# Side-chain substitutions in a nanobody against an MmcQ/YjbR protein

The target is an MmcQ/YjbR family DNA-binding protein from the Rhizobium/Agrobacterium group.

Target sequence: MTDSVDTIYARLKRLSAEANLPGVEESTSYGNPALKVGGKSFVAVKNNETVVLSVSIDDKERLIEMAPDIYYQTDHYVGWPSLPLRAGEISDAELKERLIGAWRFRAPKKLAARFQG

Starting nanobody, numbered sequentially along its chain: DVQLVESGGGLVQAGGSLRVSCAASGRTRDTAVMGWFRQAPGKEREFVAAIVWITGSTYYADSVKGRFTISRDSAKNTVYLQMNSLKPEDTAVYYCAADFYYDENYVYNEDNFDYWGQGTQVTVSS

A model of the two together, with the target as the first chain:
């Protein structure tokens, strides 16, 4: 099955809504469809295969080690708290968990403190 | 999280120079941008300079461009602000700030920087 940028973006929006993430805004990041919180992108659709998540460096390294079929990085992302993943390889359940984490990583402290998810 | 400690403030005559430093500790690997803001009495905190940690790219407020230089020492997780040709208008508390986020459209205002130091006073006498 082949995804499109629009299909992947719809999936991100749906899962974010299902997780009840407050303050999520549709936008762009480096010209790519993105979701933002507090003006900061926590996830974007790079192309018809790849989602880029905001994660801590420690979590990025752990996820790549644990699940290299899903998570990876190219030279472009080395050193940044940004993690490419293969949209076609990740389940909705796991992607929702990653979206909650990415949102929490970027959310304003006051907003994050009020979120119970 | 990141803790920021400024140092190097003081009293200097107009036309003089001063260097302030900001040492970061804690989750320094996640820091994408560090910078300096300042606040004069009765005024809002204003952006002075920023450096993108990975690339070393620098950005300055128009009021300090050509006079101030921001730099970093990655090994020490420390940011410096070299302030030359100081004017009485530069008198302020200088705050170090950091954020885990950066993109090409980043807006350098205080609402976007999540972590702050306590500030160091710079006083420029006439």
């Amino acid at each position: 099955m082949t995804d499109s940028v629009d299909t992947i973006y719809a999936r991100l929006k749906r899962l974010s809504a299902e997780a009840n993430l407050p303050g999520v805004e549709e936008s762009t990041s480096y010209g790519n469809p993105a979701l933002k919180v507090g003006g900061k992108s926590f996830v974007a659709v790079k192309n018809n295969e790849t989602v880029v998540l905001s994660v801590s460096i420690d979590d990025k390294e752990r996820l790549i080690e644990m699940a290299p079929d899903i998570y990876y990085q190219t030279d472009h992302y080395v050193g940044w708290p940004s993690l490419p993943l293969r949209a076609g390889e990740i389940s909705d359940a796991e992607l929702k968990e990653r979206l909650i984490g990415a949102w929490r990583f970027r959310a304003p402290k006051k907003l994050a403190a009020r979120f119970q998810g | 999280d990141v803790q920021l400690v400024e140092s190097g403030g003081g009293l200097v005559q107009a036309g003089g120079s001063l260097r302030v430093s900001c040492a970061a500790s804690g989750r320094t690997r996640d820091t994408a941008v560090m910078g300096w803001f300042r606040q004069a009495p009765g005024k809002e905190r204003e952006f002075v300079a920023a450096i993108v940690w990975i690339t070393g790219s620098t950005y300055y407020a128009d009021s300090v461009k050509g006079r101030f230089t921001i730099s970093r020492d990655s090994a020490k997780n420390t940011v410096y602000l070299q302030m030359n040709s100081l004017k009485p208008e530069d008198t302020a508390v200088y705050y170090c700030a950091a954020d885990f986020y950066y993109d090409e459209n980043y807006v350098y205002n205080e609402d976007n920087f999540d972590y702050w130091g306590q500030g160091t006073q710079v006083t420029v006498s006439s």

All structures and effects described here come from computational prediction, and none has been measured.

## The loops facing target W80 and K40

Step 1 makes I54P + N112M in the nanobody. I54, in CDR2, rests against target G79 and W80, while N112, in CDR3, hydrogen-bonds through its backbone to target K40. The pair is predicted to strengthen binding and gives the first new working design. P54 stays against W80, M112 keeps the backbone bond and adds side-chain contact with K40, and binder D30 now meets target F105. Methionine may suit the nonpolar stem of the lysine, and proline may stiffen CDR2, but their contributions cannot be separated.

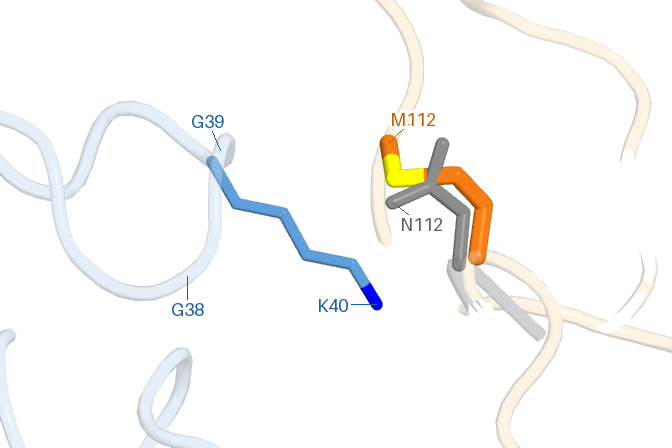
N112M beside target G38, G39 and K40, with the old side chain in gray, the new one in orange and target residues in blue. In every panel, a dashed line is a polar contact in that particular model; a bond that most other predictions lack is treated as absent in the text.

Step 2 adds V33I + T55V + Y102F. Binder V33 has no lasting target contact, T55 only grazes target W80, and Y102 lies against that same tryptophan. Computed binding goes up, and all three substitutions join the working design. The contacts are essentially unchanged, so they do not explain the gain. Each new side chain is more hydrophobic, which may help around W80 or within the nanobody itself.

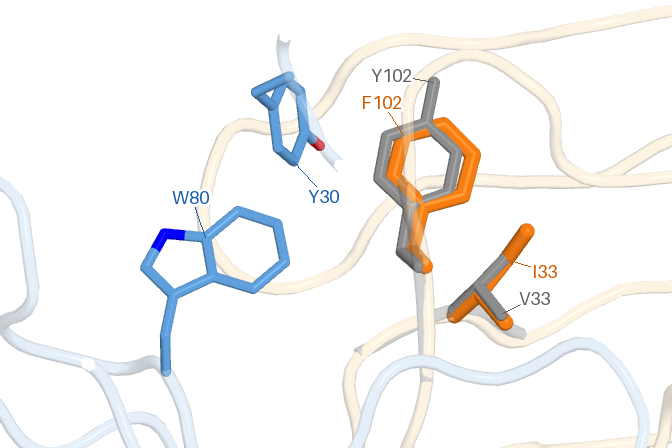
Y102F and V33I, shown with target Y30 and W80.

Step 3 tries V52I + Y101R. Binder V52 touches target W80. Binder Y101 nestles against target K40, S41 and R106 and hydrogen-bonds to the S41 backbone. The result is a large predicted loss, and the working design is unchanged. The variant has no reliable bound position from which to read contacts. Arginine would bring positive charge between two basic residues, though the bulkier isoleucine could also be responsible.

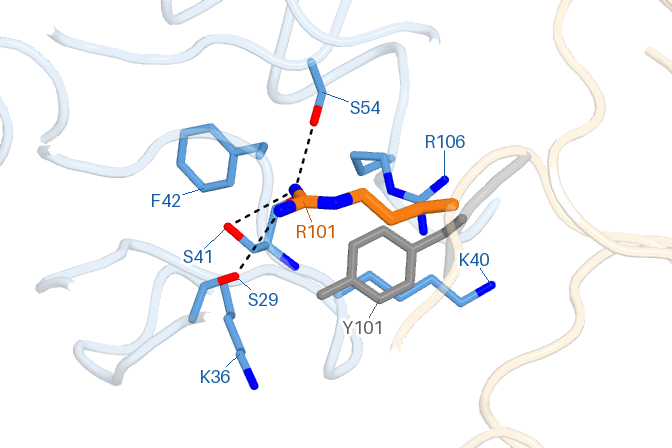
Y101R among target residues including K36, K40, S41 and R106.

## CDR1 and CDR3 at the charged surfaces

Step 4 tests D30S + D114Y. Binder D30, in CDR1, contacts target S56 and F105 and hydrogen-bonds to the backbone of target I57. Binder D114 forms a salt bridge with target K40. The modelled interaction gets much weaker, so neither substitution is kept. How this variant would sit is uncertain. Tyrosine cannot supply the salt bridge, and serine may not reproduce the backbone contact.

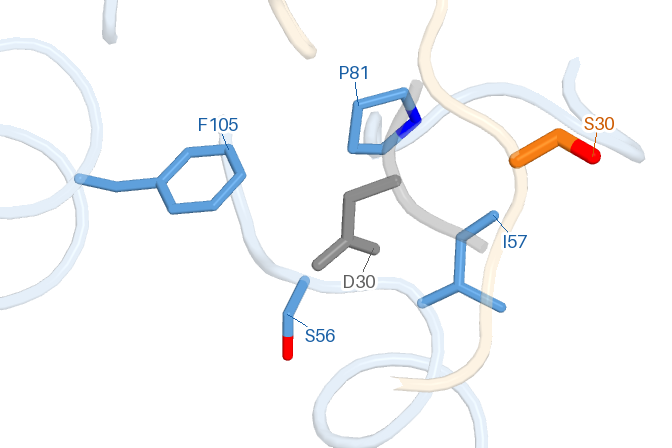
D30S overlaid on the working design's pose, near target S56, I57, P81 and F105.

Step 5 combines R29Y + Y101K + F102I. Binder R29 lies along target I57 and forms salt bridges with target D58 and E61. Y101 occupies its site by target K40, S41 and R106, and F102 touches target W80. Computed binding falls sharply, and the set is discarded. No convincing complex emerges. Possible causes include lost charge pairing at position 29, repulsion at 101 and the missing aromatic ring at 102.

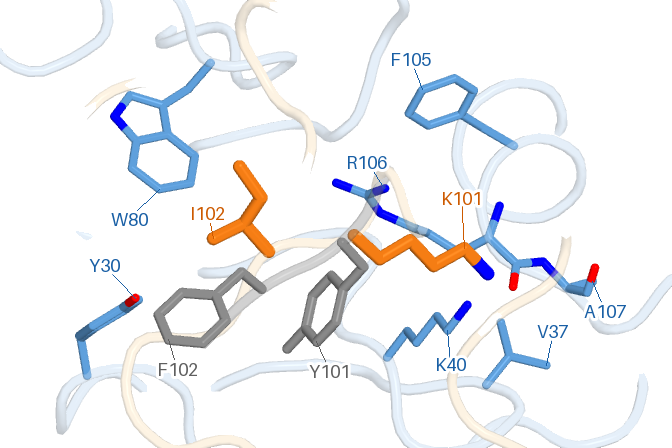
Y101K and F102I superimposed on the working design's pose, with target residues including K40, W80 and R106.

Step 6 makes R29A alone, shortening the side chain that reaches target I57, D58 and E61. This is predicted to weaken binding greatly, and arginine stays. A29 makes no persistent target contact, and binder A32 also loses its contact with target W80. With no other substitution involved, the result suggests that R29 anchors CDR1 to the acidic patch and helps position the rest of the loop.

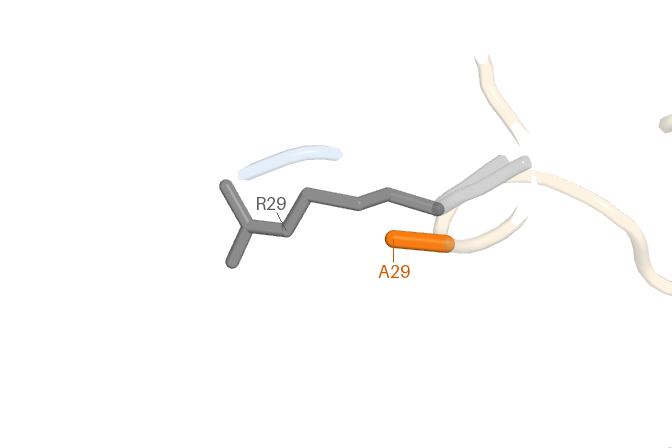
R29A, with the previous binder laid onto the new pose and no target residue near enough to draw.

Step 7 introduces D30Y + P54S + E104S. Binder D30 meets target S56, I57 and F105, and P54 sits against target G79 and W80. Binder E104 contacts target Y30 and hydrogen-bonds to its backbone. A large predicted loss follows, and the working design stands. The variant cannot be placed with confidence. Tyrosine may be too bulky for the aspartate's site, while the serines give up proline's rigidity and glutamate's reach.

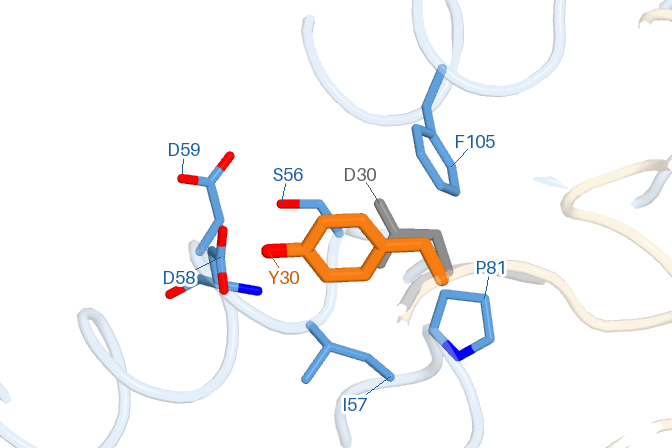
D30Y placed on the working design's pose, near target residues including S56, I57, D58 and F105.

Step 8 pairs R29D + Y101M, replacing the arginine that bridges to target D58 and E61 and the tyrosine that bonds to target S41. The modelled interaction becomes far weaker, and both are dropped. There is no dependable bound arrangement to inspect. Aspartate would face residues of its own charge, and methionine lacks both the ring and the hydroxyl of tyrosine.

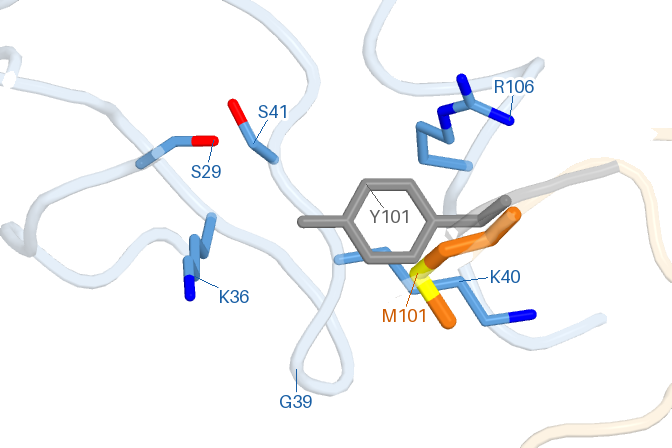
Y101M overlaid on the working design's pose, beside target residues including K40, S41 and R106.

Step 9 tries A32Q + Y101T. The small binder A32 touches target W80, while Y101 spans target K40, S41 and R106. Computed binding drops steeply, leaving the working design as it is. The predicted placement is unreliable. Glutamine may crowd W80, and threonine, although it has a hydroxyl, is probably too short to stand in for tyrosine.

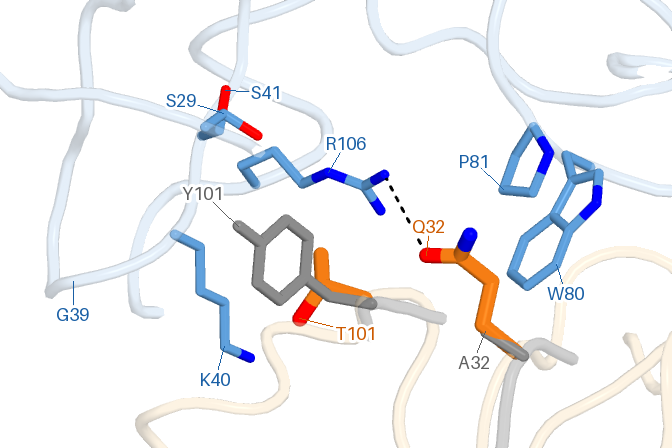
Y101T and A32Q, with target residues including K40, S41, W80 and R106.

Step 10 makes D30K + Y101R + D103F. Binder D30 bonds to the backbone of target I57, and Y101 to that of target S41. Binder D103 touches target Y30 and forms a salt bridge with target K36. Together they are predicted to weaken binding severely and are not carried forward. No well-defined complex results. All three shift the binder's charge in the positive direction, which may be unfavorable near target K36, K40 and R106.

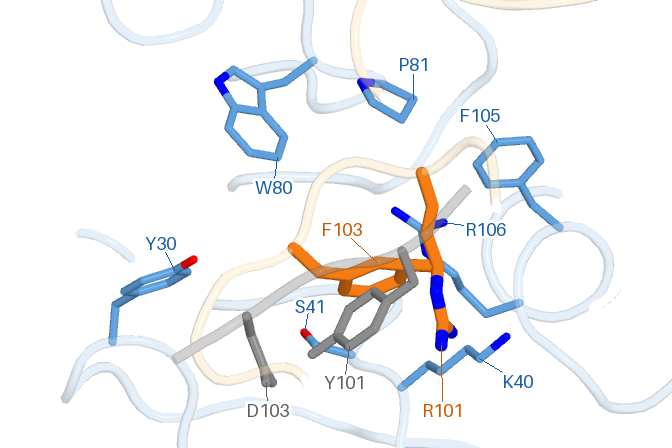
Y101R and D103F superimposed on the working design's pose, with target residues including Y30, K40, S41 and R106.

## Along CDR3 and into CDR2

Step 11 makes F113Y, adding a hydroxyl to a CDR3 residue with no regular target contact. The modelled interaction gets stronger, and Y113 enters the working design. It makes no regular contact either. Meanwhile, binder D103 loses its contacts with target Y30 and K36, and binder E104 loses its bond to the Y30 backbone. The contacts do not account for the gain, which may reflect an indirect effect on the shape of CDR3.

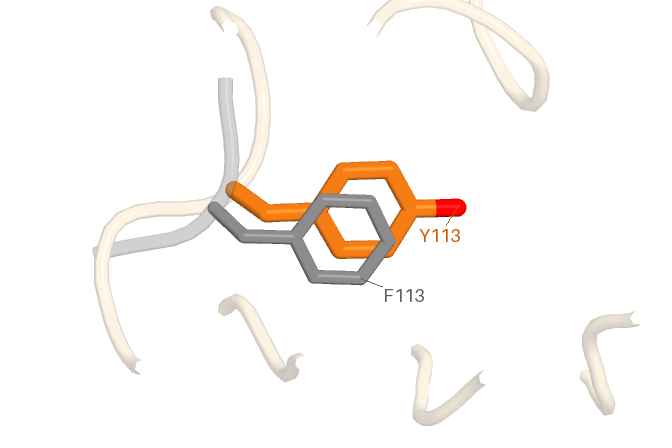
F113Y, with no target residue close enough to be shown.

Step 12 tests Y101L alone, at the position that contacts target K40, S41 and R106. The predicted loss is large, so tyrosine is retained. Leucine still touches K40 and R106 but loses S41 and the hydrogen bond. Binder F102 gains a backbone bond to target Y30, which does not compensate. Hydrophobic bulk alone appears insufficient here, and the site probably favors tyrosine's ring and terminal hydroxyl.

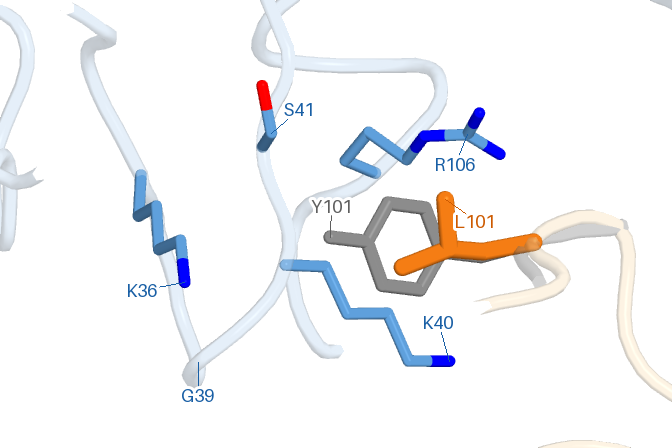
Y101L beside target K36, G39, K40, S41 and R106.

Step 13 combines V52F + D99E. Binder V52 rests on target W80, and D99 forms a salt bridge with target K40. Computed binding goes down a long way, and the pair is set aside. The variant finds no trustworthy position on the target. Both side chains grow, so phenylalanine may crowd W80, or glutamate may keep the charge but misplace it.

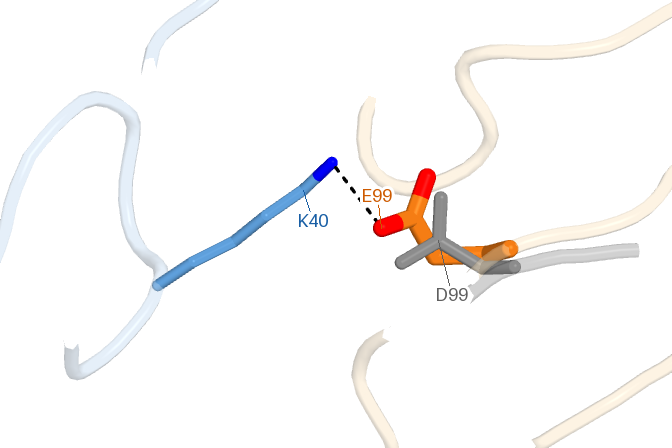
D99E next to target K40.

Step 14 makes P54I + N105D + M112N, reversing step 1 and changing binder N105, which has no stable target contact. P54 touches target G79 and W80, and M112 lies against target K40. The set is predicted to weaken binding substantially and is not adopted. I54 keeps the G79 and W80 contacts, while N112 retains only the backbone bond to K40. D105 stays clear of the target, and binder Y106 gains a bond to the backbone of target G39. The loss is consistent with step 1, but the added aspartate could also contribute.

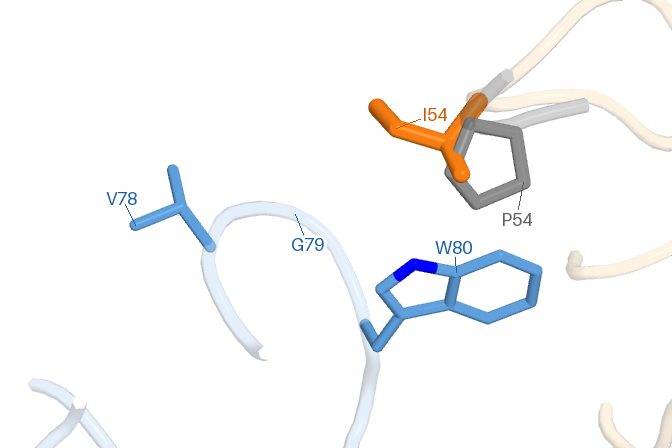
P54I beside target V78, G79 and W80.

Step 15 makes Y101G, removing the whole side chain from between target K40, S41 and R106. Computed binding goes down, though less than with leucine, and the working design keeps Y101. The nanobody shifts, with G101 only brushing target W80, P81 and R106. Binder F102 leaves W80 for target S41 and A44, D99 gains a salt bridge with R106, and F100 loses its backbone bond to R106. Glycine may leave room for F102 to take over part of the tyrosine's role, which could explain the milder loss.

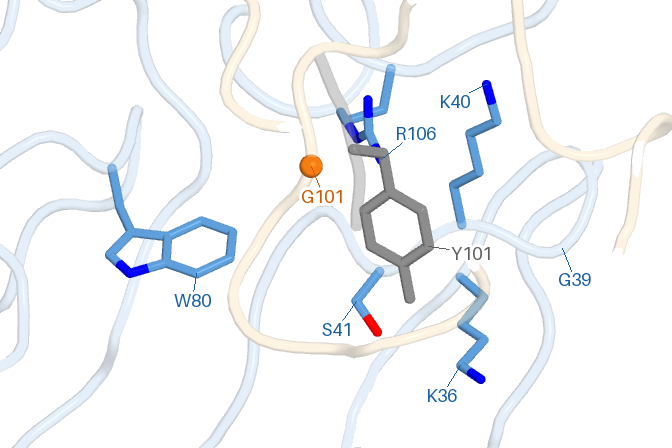
Y101G with target K36, G39, K40, S41, W80 and R106.

## CDR1 beside target D58 and E61

Step 16 tests R29M, exchanging the arginine that contacts target I57, D58 and E61 for a long, uncharged side chain. The modelled interaction is much weaker, and R29 remains. The variant has no credible bound position. Methionine could in principle cover I57 but cannot form salt bridges. Together with R29A, this points to the positive charge as an important feature of the position.

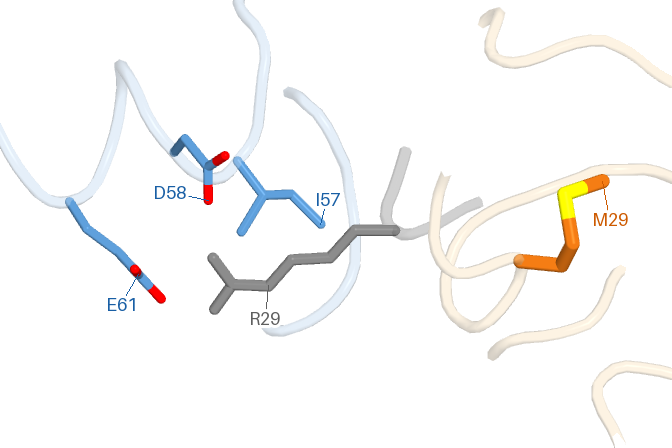
R29M overlaid on the working design's pose, beside target I57, D58 and E61.

## The interface as a whole

The best design comes from step 11 and carries V33I + I54P + T55V + Y102F + N112M + F113Y. Its interface is confidently modelled, and it is predicted to bind far more strongly than the starting nanobody.

Final sequence: DVQLVESGGGLVQAGGSLRVSCAASGRTRDTAIMGWFRQAPGKEREFVAAIVWPVGSTYYADSVKGRFTISRDSAKNTVYLQMNSLKPEDTAVYYCAADFYFDENYVYNEDMYDYWGQGTQVTVSS

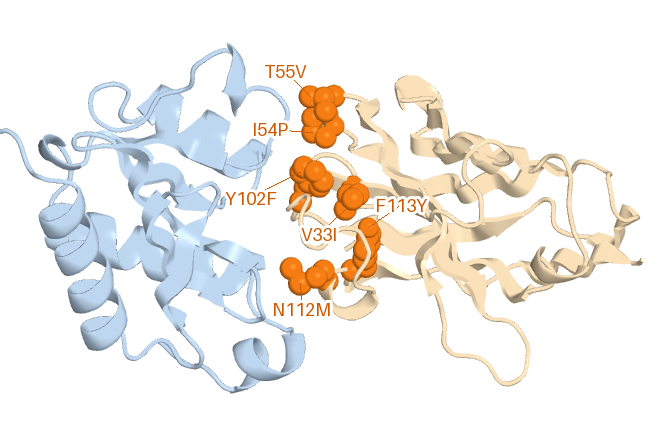
The whole final complex, with the target in pale blue, the binder in pale orange and side chains that differ from the start as orange spheres.

The predictions most clearly favor arginine at binder position 29, paired with target D58 and E61, and tyrosine at 101, lying between target K40 and R106 and bonding to the S41 backbone. Both positions suffer predicted losses when substituted alone.

Elsewhere the evidence comes mostly from combined substitutions or from the modelled contacts. Target K40 is met by the acidic D99 and D114 and by the nonpolar M112. Target W80 is surrounded by the compact A32, V52 and P54 and the aromatic F102. Binder D30 bonds to the target I57 backbone, F100 rests on target F105, and framework D1 pairs with target K109. Y113 is favored without steady target contact, whereas the D103 and E104 contacts lost in step 11 appear dispensable.

The predictions argue against removing the charge at 29 or replacing the tyrosine at 101. More tentatively, they disfavor adding positive charge near target K40 and R106, replacing the aspartates at 30, 99 and 114, and enlarging residues 32 and 52 beside target W80.